Student: What is the starting design, and how does it sit on its target?

Tutor: It is an 88-residue minibinder against a hemerythrin family protein from Bacteroidia.

The target sequence is: MIVKWTEELTVKNEKLDAEHQKWIQILNNFYEGLRDNKPKESLLELIQEMYDYTKYHFASEEEYMKSVNYPRLAEHQEKHRYFEGRIKEFYDRINDGKLVVSLEVTNFLKTWLINHIKGEDQQYSAHKG

The starting binder is: WKYSLKEVNRLKRSIFDIHDAAGENGLSEEEVKERLYRLIEEVLKRKGTERVYKLYREFKEKYDNGEVQEALRILDKIIGQMFLEALQ

Here is the predicted structure of the unmutated complex.
């Protein structure tokens, strides 16, 4: 696995923490599929699952931020749309047969996910509406 | 026939094992870098081609300068080139 859940990732919200844990599991499954040379069809299914869950989870976060009148919702949403776009780019690279090893891809996904949870998500968690 | 497909697959797996250890055990970026350098240099010392050596020098330059994402993009190219050469 390339990402491990630890309690320092909590946003002090049981539902969102559970979503972050499942998101991490899906990311690790994709990483392991790449590591283990899974066939293209399997990798497309894994990256599609990651894309779908990412959109679901971001919708949950955005609903929460709206419910607490978080003042920087629009800025946070821009970061969400950026990551969704990058996952779609990785899907296209797999579909085109251009993804052989993908250490760049997996490091990007890990780094972005961790920094987002520890950075931006902590800010809405600390907001007192 | 410098390296076989089996040898390139072992190298790929060893590179992933370094990253697994970093995720599981909290290796520093410097430790990951040092392990990657030792692993790849050992292979190239015995079986490197000029094309792969050139890519490795670029990889090392980027990593040493802290450009980790670009370095890993070049590392992906190194492994891809080694697979291509192993098939020839």
């Amino acid at each position: 696995m390339i990402v491990k859940w630890t309690e320092e990732l909590t946003v002090k919200n049981e539902k969102l923490d559970a979503e972050h844990q499942k998101w991490i599991q899906i990311l690790n499954n994709f990483y392991e599929g790449l590591r283990d040379n899974k066939p293209k069809e399997s990798l497309l299914e894994l990256i599609q699952e990651m894309y779908d869950y990412t959109k679901y989870h971001f919708a949950s976060e955005e609903e929460y931020m709206k419910s607490v009148n978080y003042p920087r919702l629009a800025e946070h949403q821009e970061k969400h749309r950026y990551f969704e776009g990058r996952i779609k780019e990785f899907y296209d690279r797999i579909n085109d047969g251009k993804l052989v090893v993908s250490l760049e891809v997996t490091n990007f996904l890990k780094t972005w996910l961790i920094n987002h949870i520890k950075g931006e998500d902590q800010q809405y968690s600390a907001h007192k509406g | 026939w410098k390296y076989s497909l089996k040898e390139v697959n072992r190298l790929k797996r060893s590179i992933f094992d370094i990253h697994d250890a970093a995720g599981e055990n909290g290796l520093s970026e410097e430790e990951v870098k040092e392990r990657l350098y030792r692993l790849i240099e050992e292979v190239l010392k015995r079986k490197g081609t000029e094309r792969v050596y050139k890519l490795y020098r670029e990889f090392k330059e980027k990593y040493d300068n802290g450009e980790v994402q670009e370095a890993l993009r070049i590392l992906d190219k190194i492994i891809g080139q080694m697979f291509l050469e192993a098939l020839q």

The binder meets the target with helices 1 and 4. On helix 1, Phe16 lies against the target's Tyr31, Arg35, Val101 and Leu103, while Asp20 forms a salt bridge with the target's Arg35. Helix 4 runs along the target from Val100 to Phe108, where the binder's Asp76 hydrogen-bonds to the backbone. All structures and binding changes here are computed, not measured.

Student: The first step is N9F/K12R. Should it bind worse than the starting design?

Tutor: No, it is predicted to bind better, and it becomes the working design. The binder's Lys12 hydrogen-bonds to the target's Asn37, whereas Arg12 bonds to the backbone of Leu34. Position 9, also on helix 1, only grazes Asn37 as either Asn or Phe. Arginine is well suited to reaching backbone oxygens, but the mutations arrive together, so neither can take the credit.

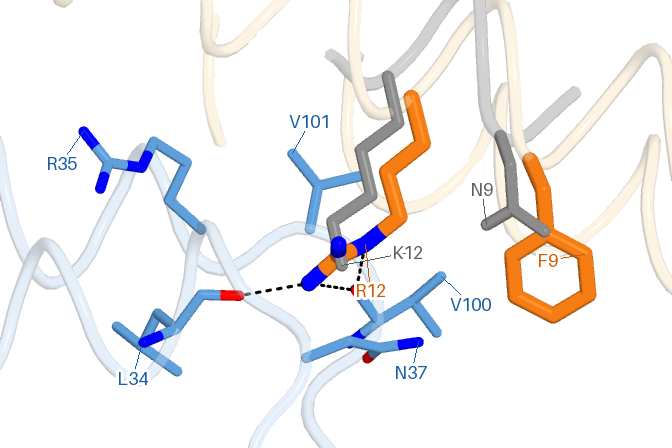
N9F/K12R near the target's Leu34, Arg35 and Asn37, with old side chains in gray, new ones in orange and target residues in blue. In every panel, a dashed line is a polar contact in that particular model; the text follows the consensus of the predictions, so the two can differ.

Student: How does H19A alter the interaction?

Tutor: The predicted interaction is enhanced, so the mutation is kept. On helix 1, His19 rests against the target's Leu103, and Ala19 touches both Leu103 and Tyr31. A methyl group probably suits these largely nonpolar neighbours better than a polar imidazole does.

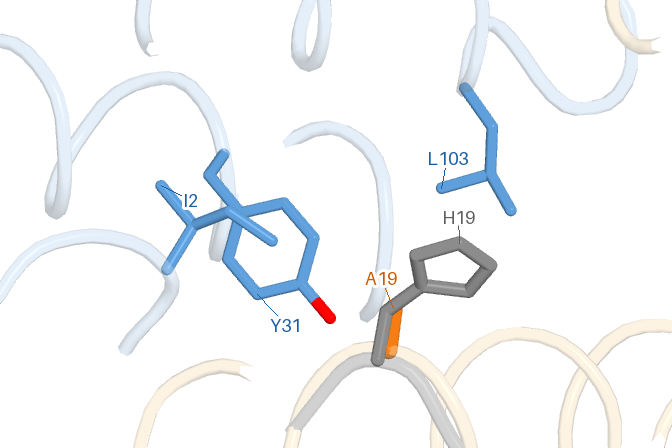
H19A beside the target's Ile2, Tyr31 and Leu103.

Student: What's the verdict on R13Q?

Tutor: Unfavourable, with weaker predicted binding, so Arg13 stays. This helix 1 residue sits close to the like charge of the target's Arg35, but it also leans against that side chain and forms a salt bridge with the target's Asp36. Gln13 loses the bridge and hardly reaches Arg35. The attraction and packing seem to outweigh the repulsion.

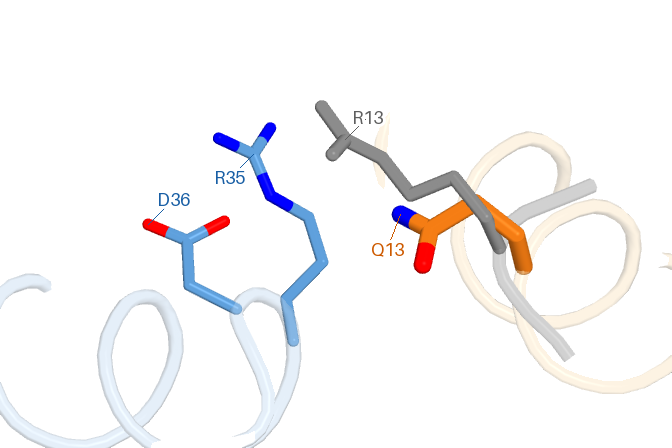
R13Q with the target's Arg35 and Asp36.

Student: What would you expect from A19S?

Tutor: Expect weaker binding, which leaves Ala19 in place. Ser19 keeps the contact with the target's Leu103 but loses Tyr31, and the binder's Phe16 loses its backbone hydrogen bond to Tyr31. Serine is scarcely larger than alanine, so the likely trouble is a hydroxyl that gives up water without finding a partner.

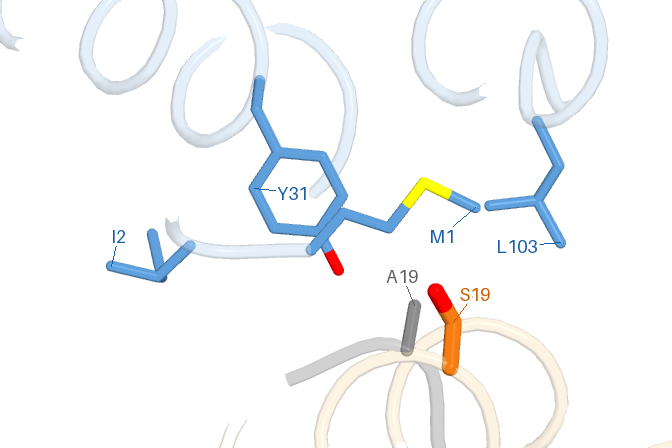
A19S near the target's Met1, Ile2, Tyr31 and Leu103.

Student: True or false: G23V would outperform the working design.

Tutor: True, according to the prediction, and it is carried forward. Gly23, further along helix 1, only brushes the target's Met1, Ile2 and Lys4. Val23 settles against Met1 and Ile2, so it plausibly helps by covering nonpolar surface that glycine, with no side chain, leaves open.

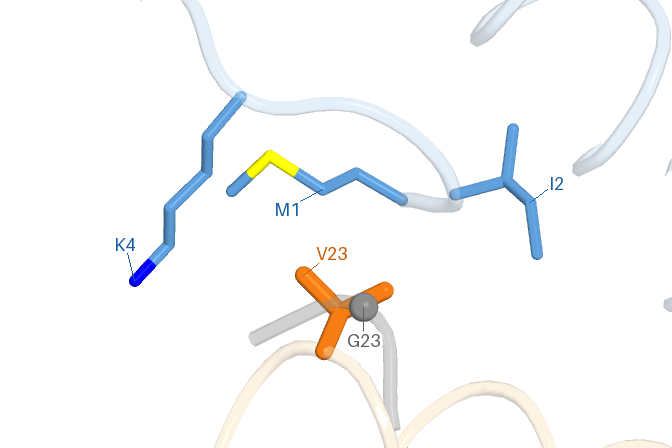
G23V beside the target's Met1, Ile2 and Lys4.

Student: Does A71G reduce the binder's hold on the target?

Tutor: No, the computed hold is about the same, and the working design keeps Ala71. Neither residue at this helix 4 position makes a lasting target contact. The binder's nearby Arg73 loses its salt bridge with the target's Glu104, but also moves away from the like charge of the target's Arg86.

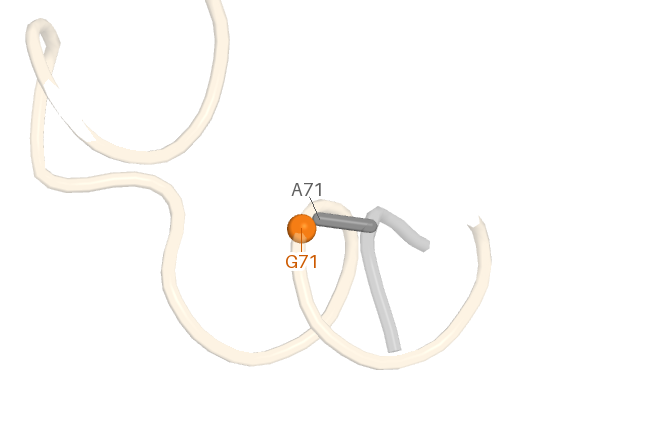
A71G, with no target residue close enough to be drawn.

Student: Should L72H bind worse than the working design?

Tutor: Yes, it is predicted to bind worse and is set aside. Leu72 on helix 4 nestles against the target's Leu103, Glu104 and Asn107. His72 keeps Leu103 and Asn107, even adding a hydrogen bond to the latter, but loses Glu104. The binder's Leu75 and Asp76 also gain contact with Leu103. These gains apparently fail to make up for the fit of leucine's branched, nonpolar side chain.

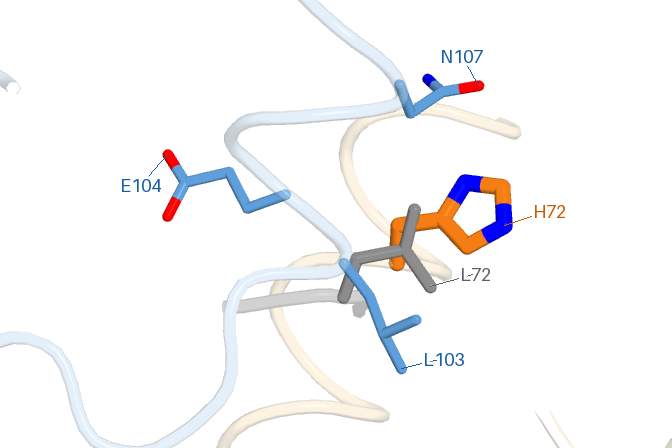
L72H with the target's Leu103, Glu104 and Asn107.

Student: What does A19W do to the interaction?

Tutor: It enhances the modelled interaction, and Trp19 joins the working design. By this stage the binder's Ala19 touches only the target's Tyr31. Trp19 instead spreads across Ile2, Leu103 and Thr106. The binder's Leu75 and Asp76 gain contacts around the target's Ser102 and Leu103, although Arg12 and Phe16 lose some elsewhere.

Student: How can both alanine and tryptophan be improvements at one position?

Tutor: Size alone cannot explain it. Alanine is favoured over the more polar histidine and serine, and tryptophan over alanine. I infer that the site prefers nonpolar surface and has room for a broad ring that supplies more of it.

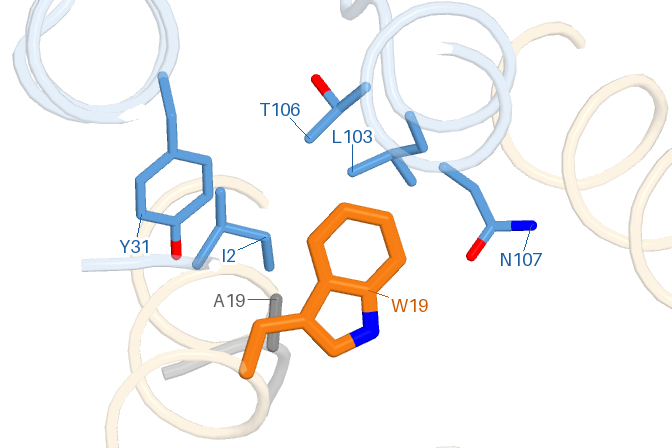
A19W among the target's Ile2, Tyr31, Leu103 and Thr106.

Student: What's the verdict on F16M?

Tutor: Strongly unfavourable, with much weaker predicted binding, so Phe16 remains. Both side chains touch the target's Tyr31, Leu34, Arg35 and Leu103, and both variants keep the backbone hydrogen bond to Tyr31. With only small shifts elsewhere, the contacts don't explain so large a drop. Perhaps a flat, rigid ring fills this space in a way that flexible methionine cannot.

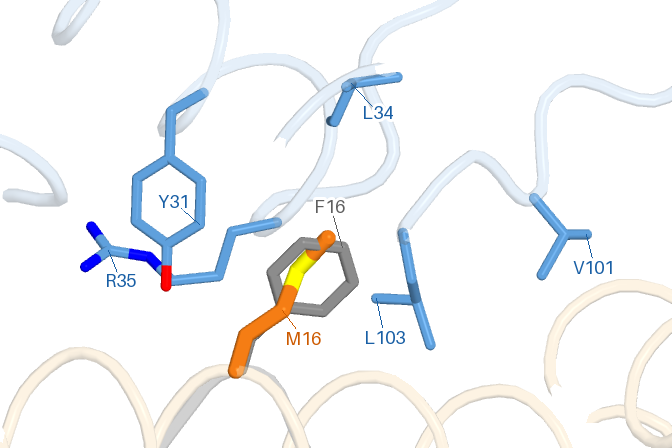
F16M among the target's Tyr31, Leu34, Arg35 and Leu103.

Student: What would you expect if R12I/I79L were applied?

Tutor: Expect weaker binding, so neither mutation is kept. The binder's Arg12 bonds to the backbone of the target's Leu34 and lies against Val101, while Ile12 has no stable contact. On helix 4, Ile79 also meets Val101, but Leu79 merely skims Leu103. The binder's Asp76 loses its bond to the target's Ser102 backbone too. Both mutations give up contacts, and their shares of the loss cannot be separated.

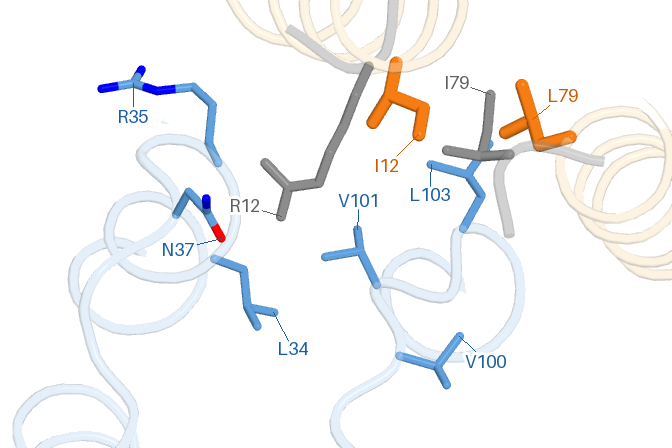
R12I/I79L near the target's Leu34, Val101 and Leu103.

Student: True or false: E7T/A21E would outperform the working design.

Tutor: False, the two are predicted roughly to tie, and the working design stands. Both positions are on helix 1, and neither engages the target before or after, which probably explains why moving a negative charge between them matters little. The binder's Arg12 gains a bond to the target's Arg35 backbone without evident benefit.

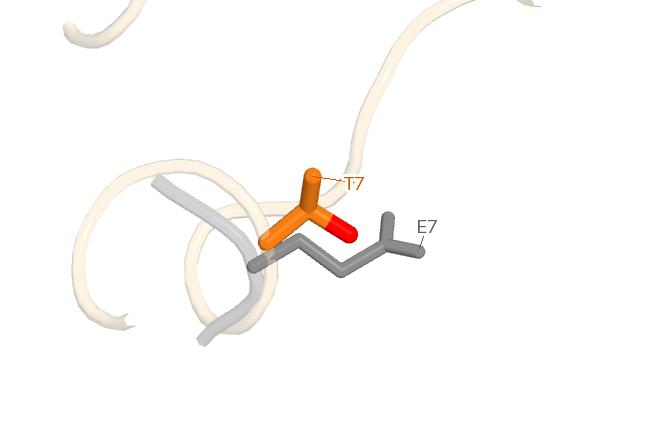
E7T, with no target residue near enough to show.

Student: Does E7T/A71G loosen the hold?

Tutor: No, the predicted hold is essentially unaffected, and the pair is not adopted. Again, neither position has a steady partner on the target. The binder's Trp19 gains contact with the target's Tyr31, while its Phe83 loses the target's Val100, with no clear net effect.

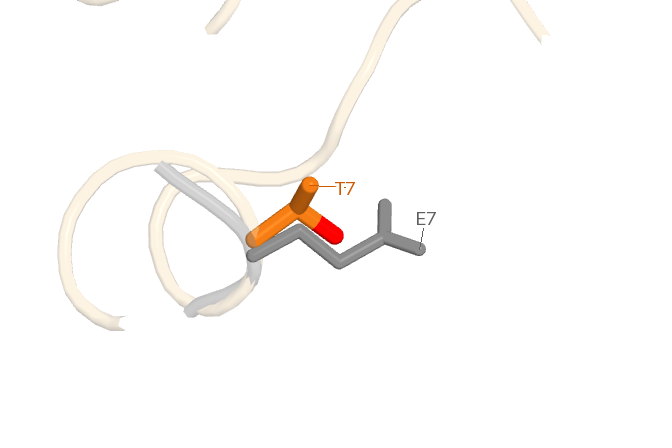
E7T, with no target residue within drawing range.

Student: Should L72P bind worse than the working design?

Tutor: Yes, the prediction is worse, so Leu72 stays. Pro72 still touches the target's Leu103 and Asn107 but, like histidine, loses Glu104. The binder's Gln69 also loses its bond to the target's Glu104 backbone and its contact with Phe108. Proline lacks the backbone NH that a helix uses for hydrogen bonding, so it may disturb helix 4 as well as shortening the side chain's reach.

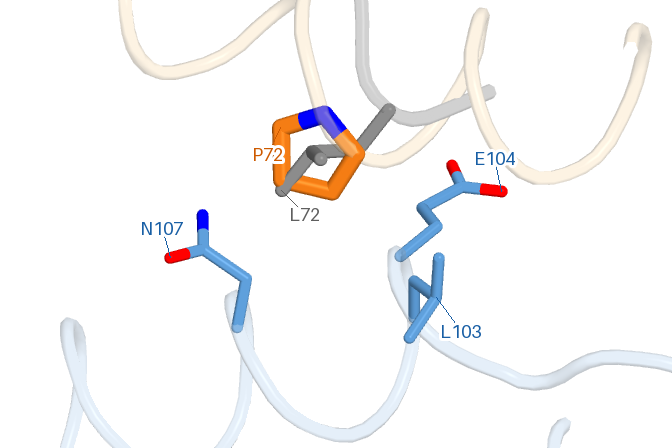
L72P beside the target's Leu103, Glu104 and Asn107.

Student: How does E29W change the interaction?

Tutor: The computed interaction is diminished, and the mutation is dropped. Glu29, on helix 2, makes only glancing contact with the target's Lys110, and Trp29 finds no regular partner. The binder's Trp19 also loses the target's Thr106, and its Asp76 stops resting against Leu103. A weak attraction to Lys110 may be lost, but the contacts leave the cause uncertain.

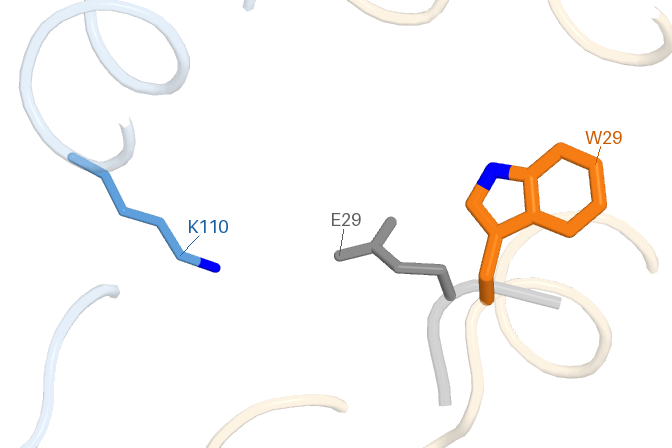
E29W with the target's Lys110.

Student: And the verdict on F16E?

Tutor: Very unfavourable: predicted binding is far weaker, and Phe16 is retained. The variant cannot be placed on the target with confidence, so there are no new contacts to describe. Glutamate removes the ring that meets the target's Tyr31, Leu34, Arg35 and Leu103, and would put a charge among mostly nonpolar groups. Since methionine also fares badly, the ring's shape probably matters as well as its hydrophobicity.

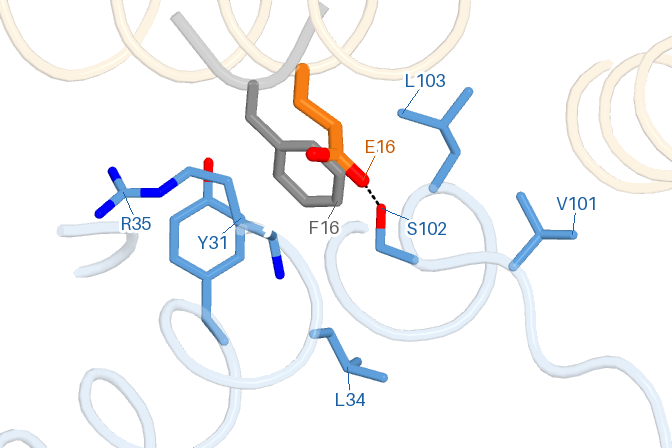
F16E near the target's Tyr31, Leu34, Arg35 and Leu103.

Student: What would you expect from N25V/A71G?

Tutor: Expect roughly unchanged binding, with the working design left as it is. Position 25 on helix 1 and position 71 on helix 4 make no persistent target contact with either their old or new residues. A nonpolar side chain presumably adds little without target surface to cover.

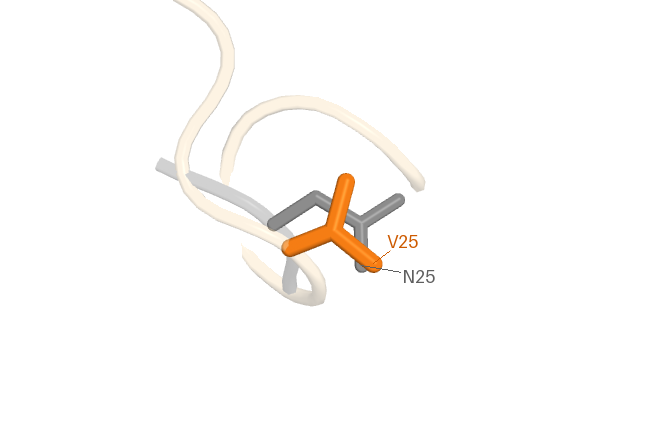
N25V, with no target residue close enough to appear.

Student: True or false: W19D would outperform the working design.

Tutor: False, it is predicted to underperform, so Trp19 stays. Asp19 touches the target's Tyr31 but gives up tryptophan's contacts with Ile2, Leu103 and Thr106. The binder's Asp76 also loses its bond to the target's Ser102 backbone. This fits the inferred preference at position 19, since aspartate is both short and charged.

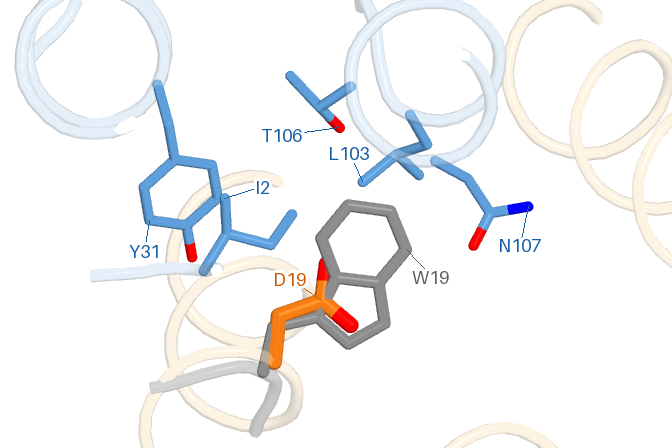
W19D among the target's Ile2, Tyr31, Leu103 and Thr106.

Student: Which design comes out best overall?

Tutor: The one carrying N9F/K12R/H19W/G23V, with Trp19 reached by way of alanine. It is predicted to bind far better than the starting design, and its modelled interface is confident.

Its sequence is: WKYSLKEVFRLRRSIFDIWDAAVENGLSEEEVKERLYRLIEEVLKRKGTERVYKLYREFKEKYDNGEVQEALRILDKIIGQMFLEALQ

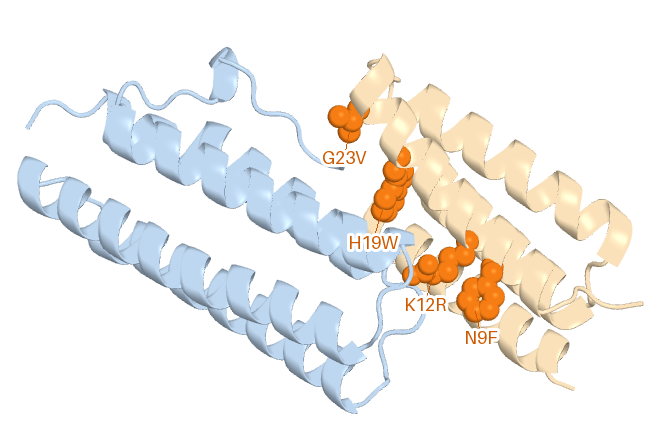
The final complex, with the target in pale blue, the binder in pale orange and side chains that differ from the start as orange spheres.

Student: So what does this target want from a binder?

Tutor: The predictions favor nonpolar side chains along helix 1: a phenyl ring at 16 against the target's Tyr31, Leu34, Arg35 and Leu103, tryptophan at 19 across Ile2, Leu103 and Thr106, and valine at 23 against Met1 and Ile2. On helix 4, they favor leucine at 72, reaching the target's Leu103, Glu104 and Asn107.

Around that core, they favor the binder's Arg13 for its salt bridge with the target's Asp36. The binder's Arg12 and Ile79 are worth keeping, though neither is changed in isolation. Its Asp20, Gln69, Arg73 and Asp76 supply hydrogen bonds or salt bridges, and Ile15, Leu75 and Phe83 add nonpolar contact, but no step tests them.

The predictions argue against replacing Phe16, even with methionine, against small polar or charged residues at 19, against histidine or proline at 72, and against tryptophan at 29. The mutations tried at 7, 21, 25 and 71, which have no steady target contact, bring no predicted gain.